How does an antibody grip a surface where acidic side chains lie among nonpolar ones? Carboxylates need polar partners when they leave water, while hydrocarbon needs a close fit. This site, on a CBS domain-containing protein from Haloarculaceae, poses both demands to an antibody Fv. However reasonable they seem, the structures and binding effects here are computed, not measured.

Target sequence: MTETAVEEIMTTPVLTVAPDETLSDAAWAMRDTAIKSVAVIDADCEPVGILTSTDFVQLAADDVDPSETTVEERMTTTVETIGPDATVSEAATYLLDSGFNHIPVVDGDVVGILTTTDILRHTASTAPA

Starting Fv: VH: EVQLVESGGGLVQPGRSLRLSCTASGFSVKHHFMDWVRQAPGKGLEWVAEIQSIYYGSHTEYAESVKGRFTISRDDSKSIVYLQMNSLRTEDTALYYCTRIVPLISLRRIIYYMKVWGKGTTVTVSS VL: DIQMTQSPSSVSASVGDRVTITCRASQSVSHVLNWYQQKPGKAPKLLIYKASTLFSGVPSRFSGSGSGTDFTLTISSLQPEDFASYFCQQTYSYPWTFGGGTKVEME

Computed backbone of the complex, before any changes:
Amino acid sequence: MTETAVEEIMTTPVLTVAPDETLSDAAWAMRDTAIKSVAVIDADCEPVGILTSTDFVQLAADDVDPSETTVEERMTTTVETIGPDATVSEAATYLLDSGFNHIPVVDGDVVGILTTTDILRHTASTAPA
Amino acid sequence: EVQLVESGGGLVQPGRSLRLSCTASGFSVKHHFMDWVRQAPGKGLEWVAEIQSIYYGSHTEYAESVKGRFTISRDDSKSIVYLQMNSLRTEDTALYYCTRIVPLISLRRIIYYMKVWGKGTTVTVSS
Amino acid sequence: DIQMTQSPSSVSASVGDRVTITCRASQSVSHVLNWYQQKPGKAPKLLIYKASTLFSGVPSRFSGSGSGTDFTLTISSLQPEDFASYFCQQTYSYPWTFGGGTKVEME
């Protein structure tokens, strides 16, 4: 039995950004591309975090100036990644155990972001056969 | 380990066709922007063509000098990028490199740079 | 198309010398400027992206500066492995274009 791969359901496209970029620049790119999450990569091209449109809700609640605040100050820090050919079951286990809602998907570079919403949507669409 | 290996170069006469292949290992070409860049003997670098990742719609772009004659494509299952070169001219003589492109957000623009390069394959077009 | 004009076309230098290479764009490319190193018979390697950010593993003797139309690559103290050709590249707009190159060779 073939199990669904992460690449089939993950959020794409994904943009990447450096940790020292401003939140304003990230927001601009996310709005202009209609992308709701950005993977944060360091100078070694390693994923170090994720920034989502939900993070901007918190920023507004804190009355923070996004033009003077960096991505790394507000990003969710990540410690793990997953490959695009990994199974949805493996990804779901990681997200449940870690309590994170997102994991970067990496194929040499970050190519997508898998979310708990992606998994739930997939599960709902493949209701019991 | 990430590698790009080009093949399919050779000696051809003007007006003939040739297809270059770029085989990727350590990653899947469908996930990335992939480009061809050429270097004529003793000359600088010239961008030729690009195919964007499946997540960006697999759109293609061409240098004006090759538009209508060259076609970039890929086989996602084999992780191979192709450059079909038709109606070859002597000025197409060059070492052809395959590259993997990285997009990055900076200063309200997306910056692209060529992170991974192959060793190149030589195309010679002469009578 | 954005033309990239690189100077000098060649430089003769000795180990330990400071080498400066300039690149001028025919119109503003903001910070969207890369530098590559190419040794004879080898593929280019990325040195610098975003005008001034060193790529991983690149020695700190390399630096880049500039924005808009005028850019500089500097090698603060030339080493034997730095004898090579250097190219700037803009990726601000299609078509991507390279400078003509600068060959750094042993005096």

Residues are numbered sequentially along each chain. Each mutant is built on and compared with the baseline, the best design so far.

## Lysine 115

Problem: What happens on mutating heavy-chain lysine 115 to alanine, in CDR-H3?

Solution: The mutant ranks worse and is set aside. Lysine forms a salt bridge with target Asp109, whereas the short, neutral alanine keeps no lasting contact. The lost charge pair probably explains the drop.

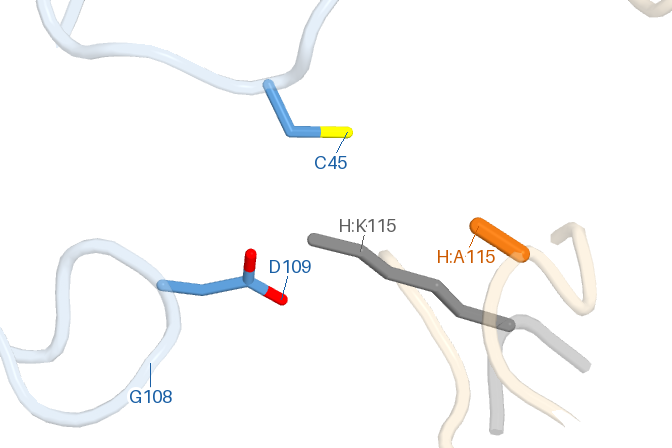
Heavy-chain lysine 115 (old, gray) to alanine (new, orange), with target Cys45, Gly108 and Asp109 (blue). These views use one predicted model apiece and draw its polar contacts as dashes; the text goes by what most predictions agree on, which may be fewer bonds.

## Leucine 104 and arginine 108

Problem: How does CDR-H3 take two heavy-chain mutations, leucine 104 to asparagine and arginine 108 to valine?

Solution: By the model, binding becomes far less likely, so neither is kept. Leucine rests on target Thr16, Val17 and Ile41, and arginine on target Trp28, but the mutant cannot be placed reliably. Either mutation could be responsible.

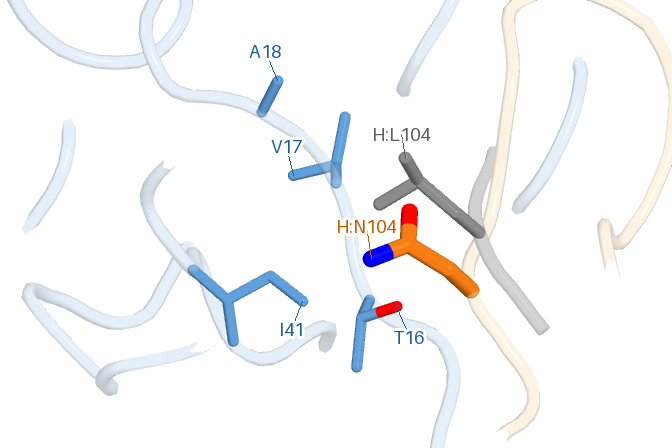
Heavy-chain leucine 104 to asparagine, with target Thr16, Val17, Ala18 and Ile41.

## Leucine 104 alone

Problem: What about heavy-chain leucine 104 to isoleucine, its isomer?

Solution: The ranking hardly moves, and leucine stays. Isoleucine still covers target Val17 and Ile41 and trades Thr16 for Ala18, while heavy-chain Arg100 gains contact with target Gly108. This nonpolar patch seems to accept either shape.

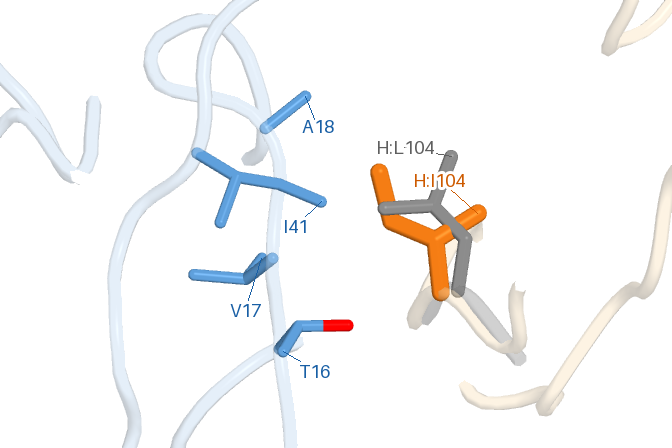
Heavy-chain leucine 104 to isoleucine, with target Thr16, Val17, Ala18 and Ile41.

## Histidine 32

Problem: In CDR-H1, what follows from heavy-chain histidine 32 to aspartate?

Solution: It ranks far worse and is dropped. Histidine hydrogen-bonds to the backbone of target Asp107 and lies against Asp109. The mutant has no dependable structure, but a carboxylate here would plausibly repel both acids.

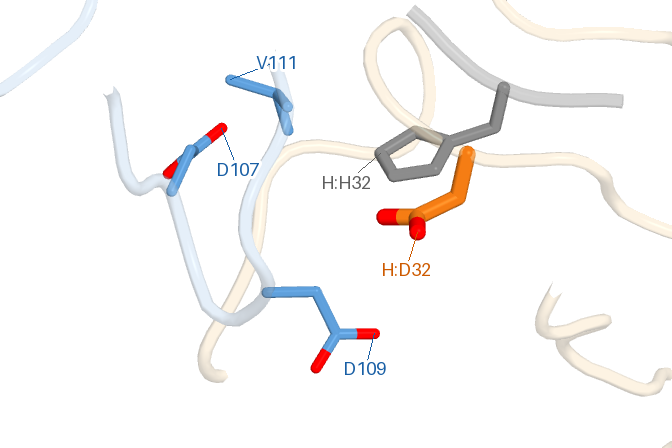
Heavy-chain histidine 32 to aspartate, with target Asp107, Asp109 and Val111.

## Phenylalanine 27 and valine 102

Problem: What do heavy-chain phenylalanine 27 to asparagine (CDR-H1) and valine 102 to arginine (CDR-H3) do together?

Solution: The pair is less likely to bind, by the model, and the baseline stands. Asparagine preserves phenylalanine's contact with target Asp107 and adds a hydrogen bond. Where valine grazes target Asp109, arginine forms a salt bridge and also reaches Ile41 and Cys45. These added contacts leave the decline unexplained.

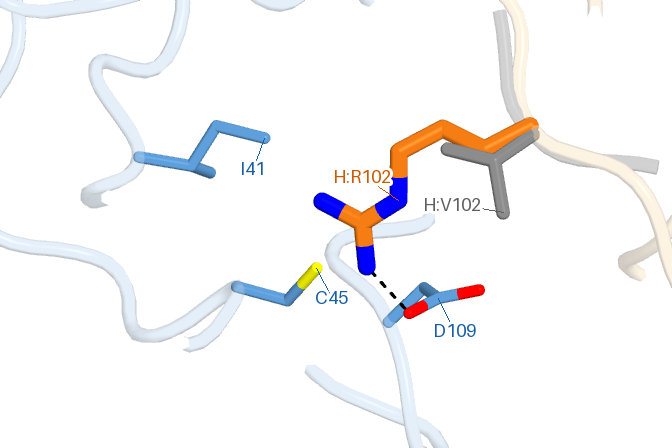
Heavy-chain valine 102 to arginine, with target Ile41, Cys45 and Asp109.

## An amide at 32

Problem: How does a neutral replacement fare, heavy-chain histidine 32 to asparagine?

Solution: This too ranks far worse, so histidine remains. No trustworthy complex shows whether the contacts with target Asp107 and Asp109 survive. Repulsion cannot explain both replacements, which suggests that the ring's shape or hydrogen-bond geometry matters.

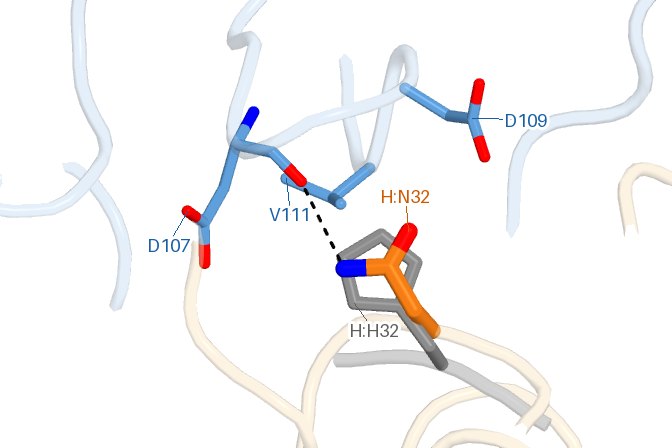
Heavy-chain histidine 32 to asparagine, with target Asp107, Asp109 and Val111.

## Valine 102 and leucine 104

Problem: What comes of adding positive charge through heavy-chain valine 102 to lysine and leucine 104 to arginine?

Solution: The model finds binding far less likely, and both are discarded. Valine only skims target Asp109, but leucine covers Thr16, Val17 and Ile41. The mutant's placement is uncertain. Burying charge on that patch may be costly, though the two effects cannot be separated.

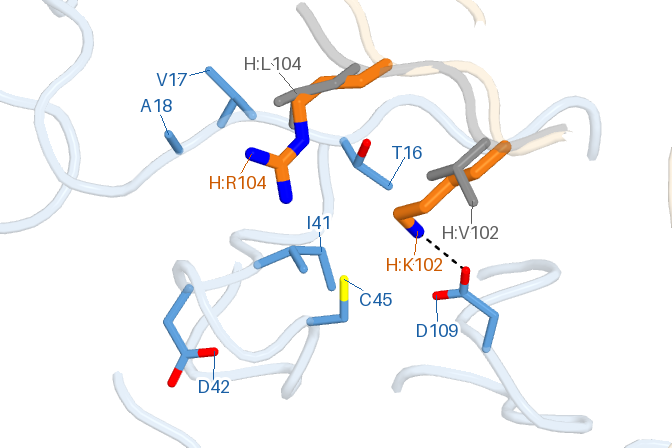
Heavy-chain valine 102 to lysine and leucine 104 to arginine, with target Thr16, Val17, Ala18, Ile41, Asp42, Cys45 and Asp109.

## Phenylalanine 27 alone

Problem: Where does heavy-chain phenylalanine 27 to arginine rank?

Solution: It ranks far worse, leaving the baseline unchanged. The ring leans on target Asp107, and although arginine could in principle pair with that acid, no convincing arrangement emerges. Phenylalanine may supply packing or support the loop's shape.

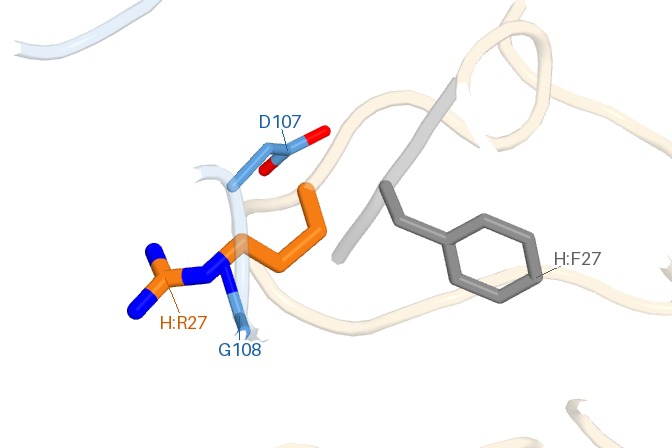
Heavy-chain phenylalanine 27 to arginine, with target Asp107 and Gly108.

## Arginine 109

Problem: What is the effect of heavy-chain arginine 109 to valine, in CDR-H3?

Solution: Predicted binding is about as likely as before, and arginine is retained. It only brushes target Trp28, and valine makes no persistent contact, so there seems little to lose.

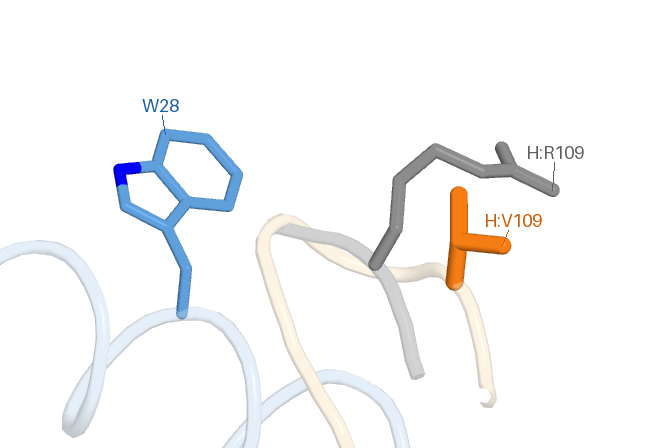
Heavy-chain arginine 109 to valine, with target Trp28.

## Tyrosine 113

Problem: How does CDR-H3 respond to heavy-chain tyrosine 113 to tryptophan?

Solution: The mutant ranks better and becomes the baseline. Tyrosine scarcely reaches target Cys45, whereas tryptophan settles against it. The larger ring probably closes a gap beside this fairly nonpolar residue.

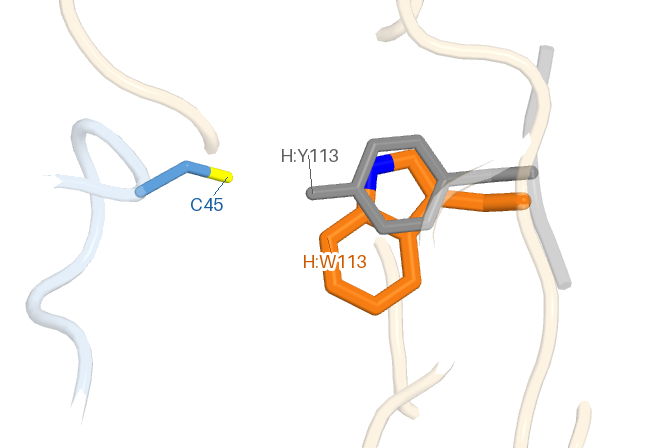
Heavy-chain tyrosine 113 to tryptophan, with target Cys45.

## Leucine 107

Problem: What if CDR-H3 sheds a side chain, with heavy-chain leucine 107 to glycine?

Solution: Binding is more likely, by the model, and glycine is carried forward. Leucine makes only glancing contact with target Glu21 and Asp25, while glycine's backbone hydrogen-bonds to Glu21. Its flexibility and small size may let the loop approach these acids.

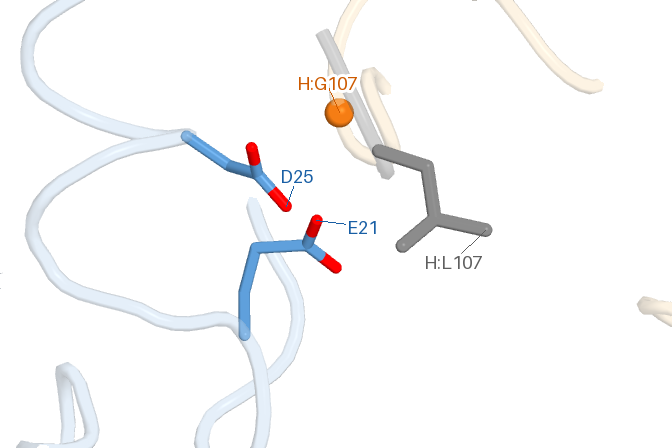
Heavy-chain leucine 107 to glycine, with target Glu21 and Asp25.

## An amide at 102

Problem: What does heavy-chain valine 102 to asparagine do?

Solution: The ranking is worse, so valine stays. In the present baseline it sits against target Cys45, and asparagine exchanges that contact for a hydrogen bond to Asp109. The bond may not repay the cost of taking an amide out of water.

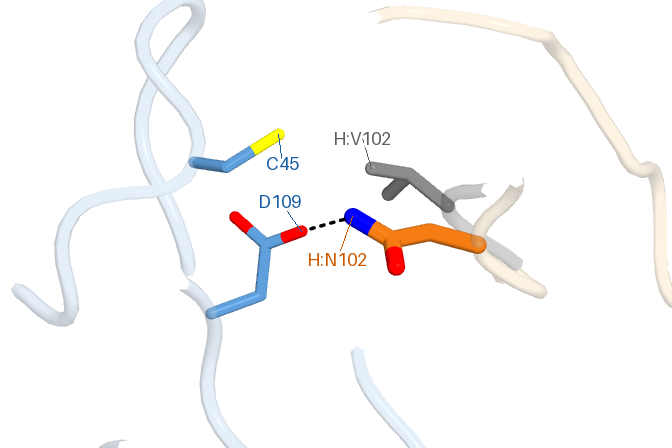
Heavy-chain valine 102 to asparagine, with target Cys45 and Asp109.

## Proline 103 and isoleucine 110

Problem: How do heavy-chain proline 103 to glutamine and isoleucine 110 to threonine, both in CDR-H3, fare together?

Solution: They rank better, and both enter the baseline. Position 103 keeps its backbone hydrogen bond to target Thr16, position 110 has no stable contact before or after, and heavy-chain Ile105 loses touch with target Leu15. The contacts do not explain the gain, and neither mutation can claim it alone.

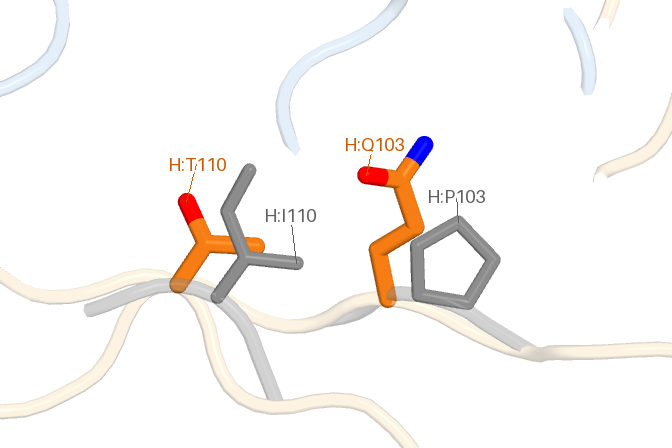
Heavy-chain proline 103 to glutamine and isoleucine 110 to threonine, with no target residue near enough to draw.

## Isoleucine at 102

Problem: What does one more carbon do, in heavy-chain valine 102 to isoleucine?

Solution: The mutant ranks about level and is not adopted. Isoleucine holds the contact with target Cys45 and adds Asp109, while heavy-chain Ile105 slips off target Val17. The changes may offset each other.

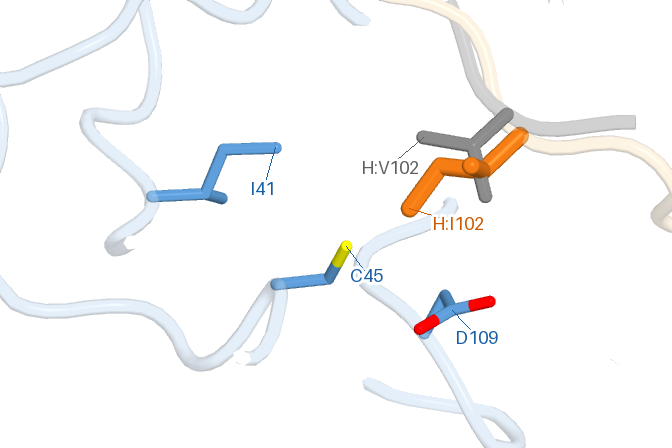
Heavy-chain valine 102 to isoleucine, with target Ile41, Cys45 and Asp109.

## Leucine 104 and lysine 50

Problem: What results from heavy-chain leucine 104 to aspartate plus light-chain lysine 50 to tyrosine, in CDR-L2?

Solution: This mutant is far less likely to bind, by the model, and is rejected. Aspartate hydrogen-bonds to target Thr16 and the Val17 backbone but gives up leucine's packing on Val17, Ala18 and Ile41. Tyrosine loses lysine's salt bridge, now with target Asp20, and finds no steady partner. Elsewhere, heavy-chain Val102 and Lys115 leave target Cys45, while contacts appear at target Leu15 and Ala43. Lost packing and lost charge pairing could both contribute.

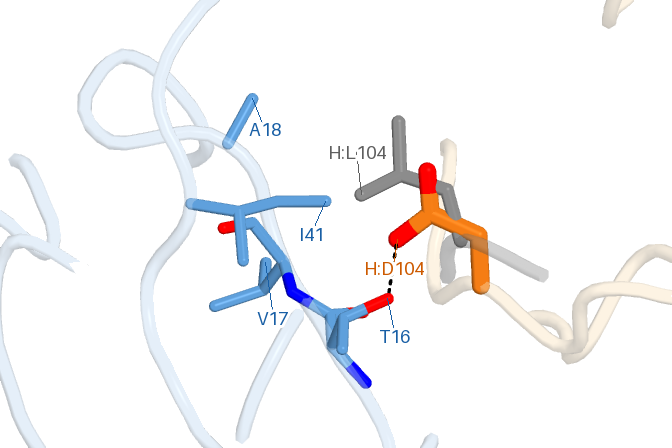
Heavy-chain leucine 104 to aspartate, with target Thr16, Val17, Ala18 and Ile41.

## Tyrosine 55

Problem: In CDR-H2, how does heavy-chain tyrosine 55 to histidine compare?

Solution: It ranks much the same, and tyrosine is kept. Both rings lie against target Thr12 and Pro13, with histidine giving up Met10 but hydrogen-bonding to Thr12. A hydrogen bond to target Asp107 also passes from heavy-chain His31 to His32. The exchange appears roughly even.

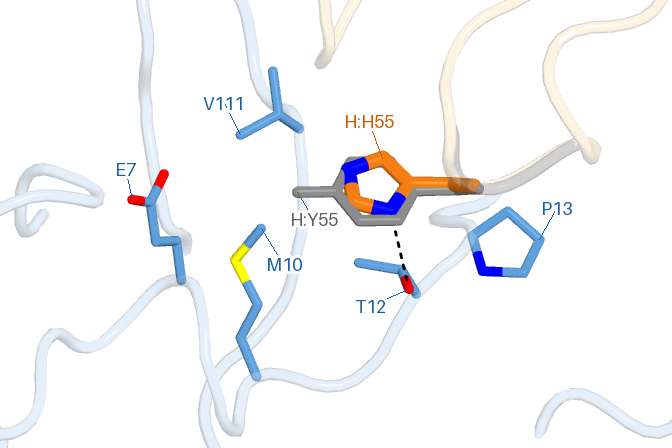
Heavy-chain tyrosine 55 to histidine, with target Glu7, Met10, Thr12, Pro13 and Val111.

## What this target wants

The best design ranks far better than the start. It carries heavy-chain proline 103 to glutamine, leucine 107 to glycine, isoleucine 110 to threonine and tyrosine 113 to tryptophan.

Final Fv: VH: EVQLVESGGGLVQPGRSLRLSCTASGFSVKHHFMDWVRQAPGKGLEWVAEIQSIYYGSHTEYAESVKGRFTISRDDSKSIVYLQMNSLRTEDTALYYCTRIVQLISGRRTIYWMKVWGKGTTVTVSS VL: DIQMTQSPSSVSASVGDRVTITCRASQSVSHVLNWYQQKPGKAPKLLIYKASTLFSGVPSRFSGSGSGTDFTLTISSLQPEDFASYFCQQTYSYPWTFGGGTKVEME

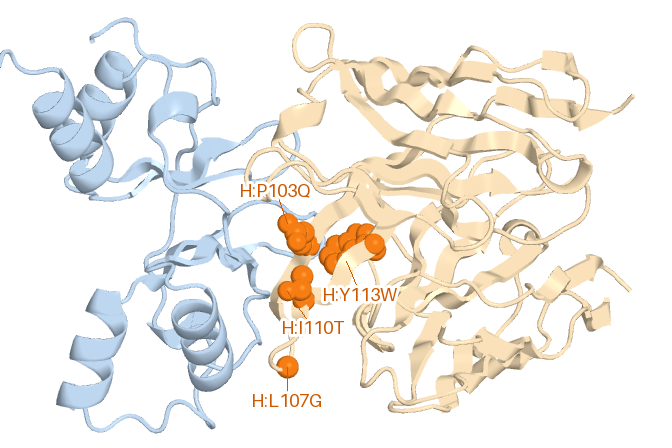
The final complex, with the target pale blue, the binder pale orange and side chains that differ from the start as orange spheres.

The predictions favor a CDR-H3 that meets nonpolar surface with nonpolar side chains: leucine or isoleucine at heavy-chain 104 over target Val17 and Ile41, and valine or isoleucine at 102 with tryptophan at 113 against target Cys45. Backbone hydrogen bonds join heavy-chain 103 and 105 to target Thr16, and the favored glycine at 107 to target Glu21.

Around target Asp107 and Asp109, the predictions favor keeping heavy-chain Phe27, His32 and Lys115, while heavy-chain 55 and 109 tolerate the replacements tried. They disfavor every mutant with a polar or charged residue at heavy-chain 102 or 104, although only asparagine 102 is tested alone. Even on this acidic surface, extra positive charge or another hydrogen bond appears to be a poor substitute for a good fit.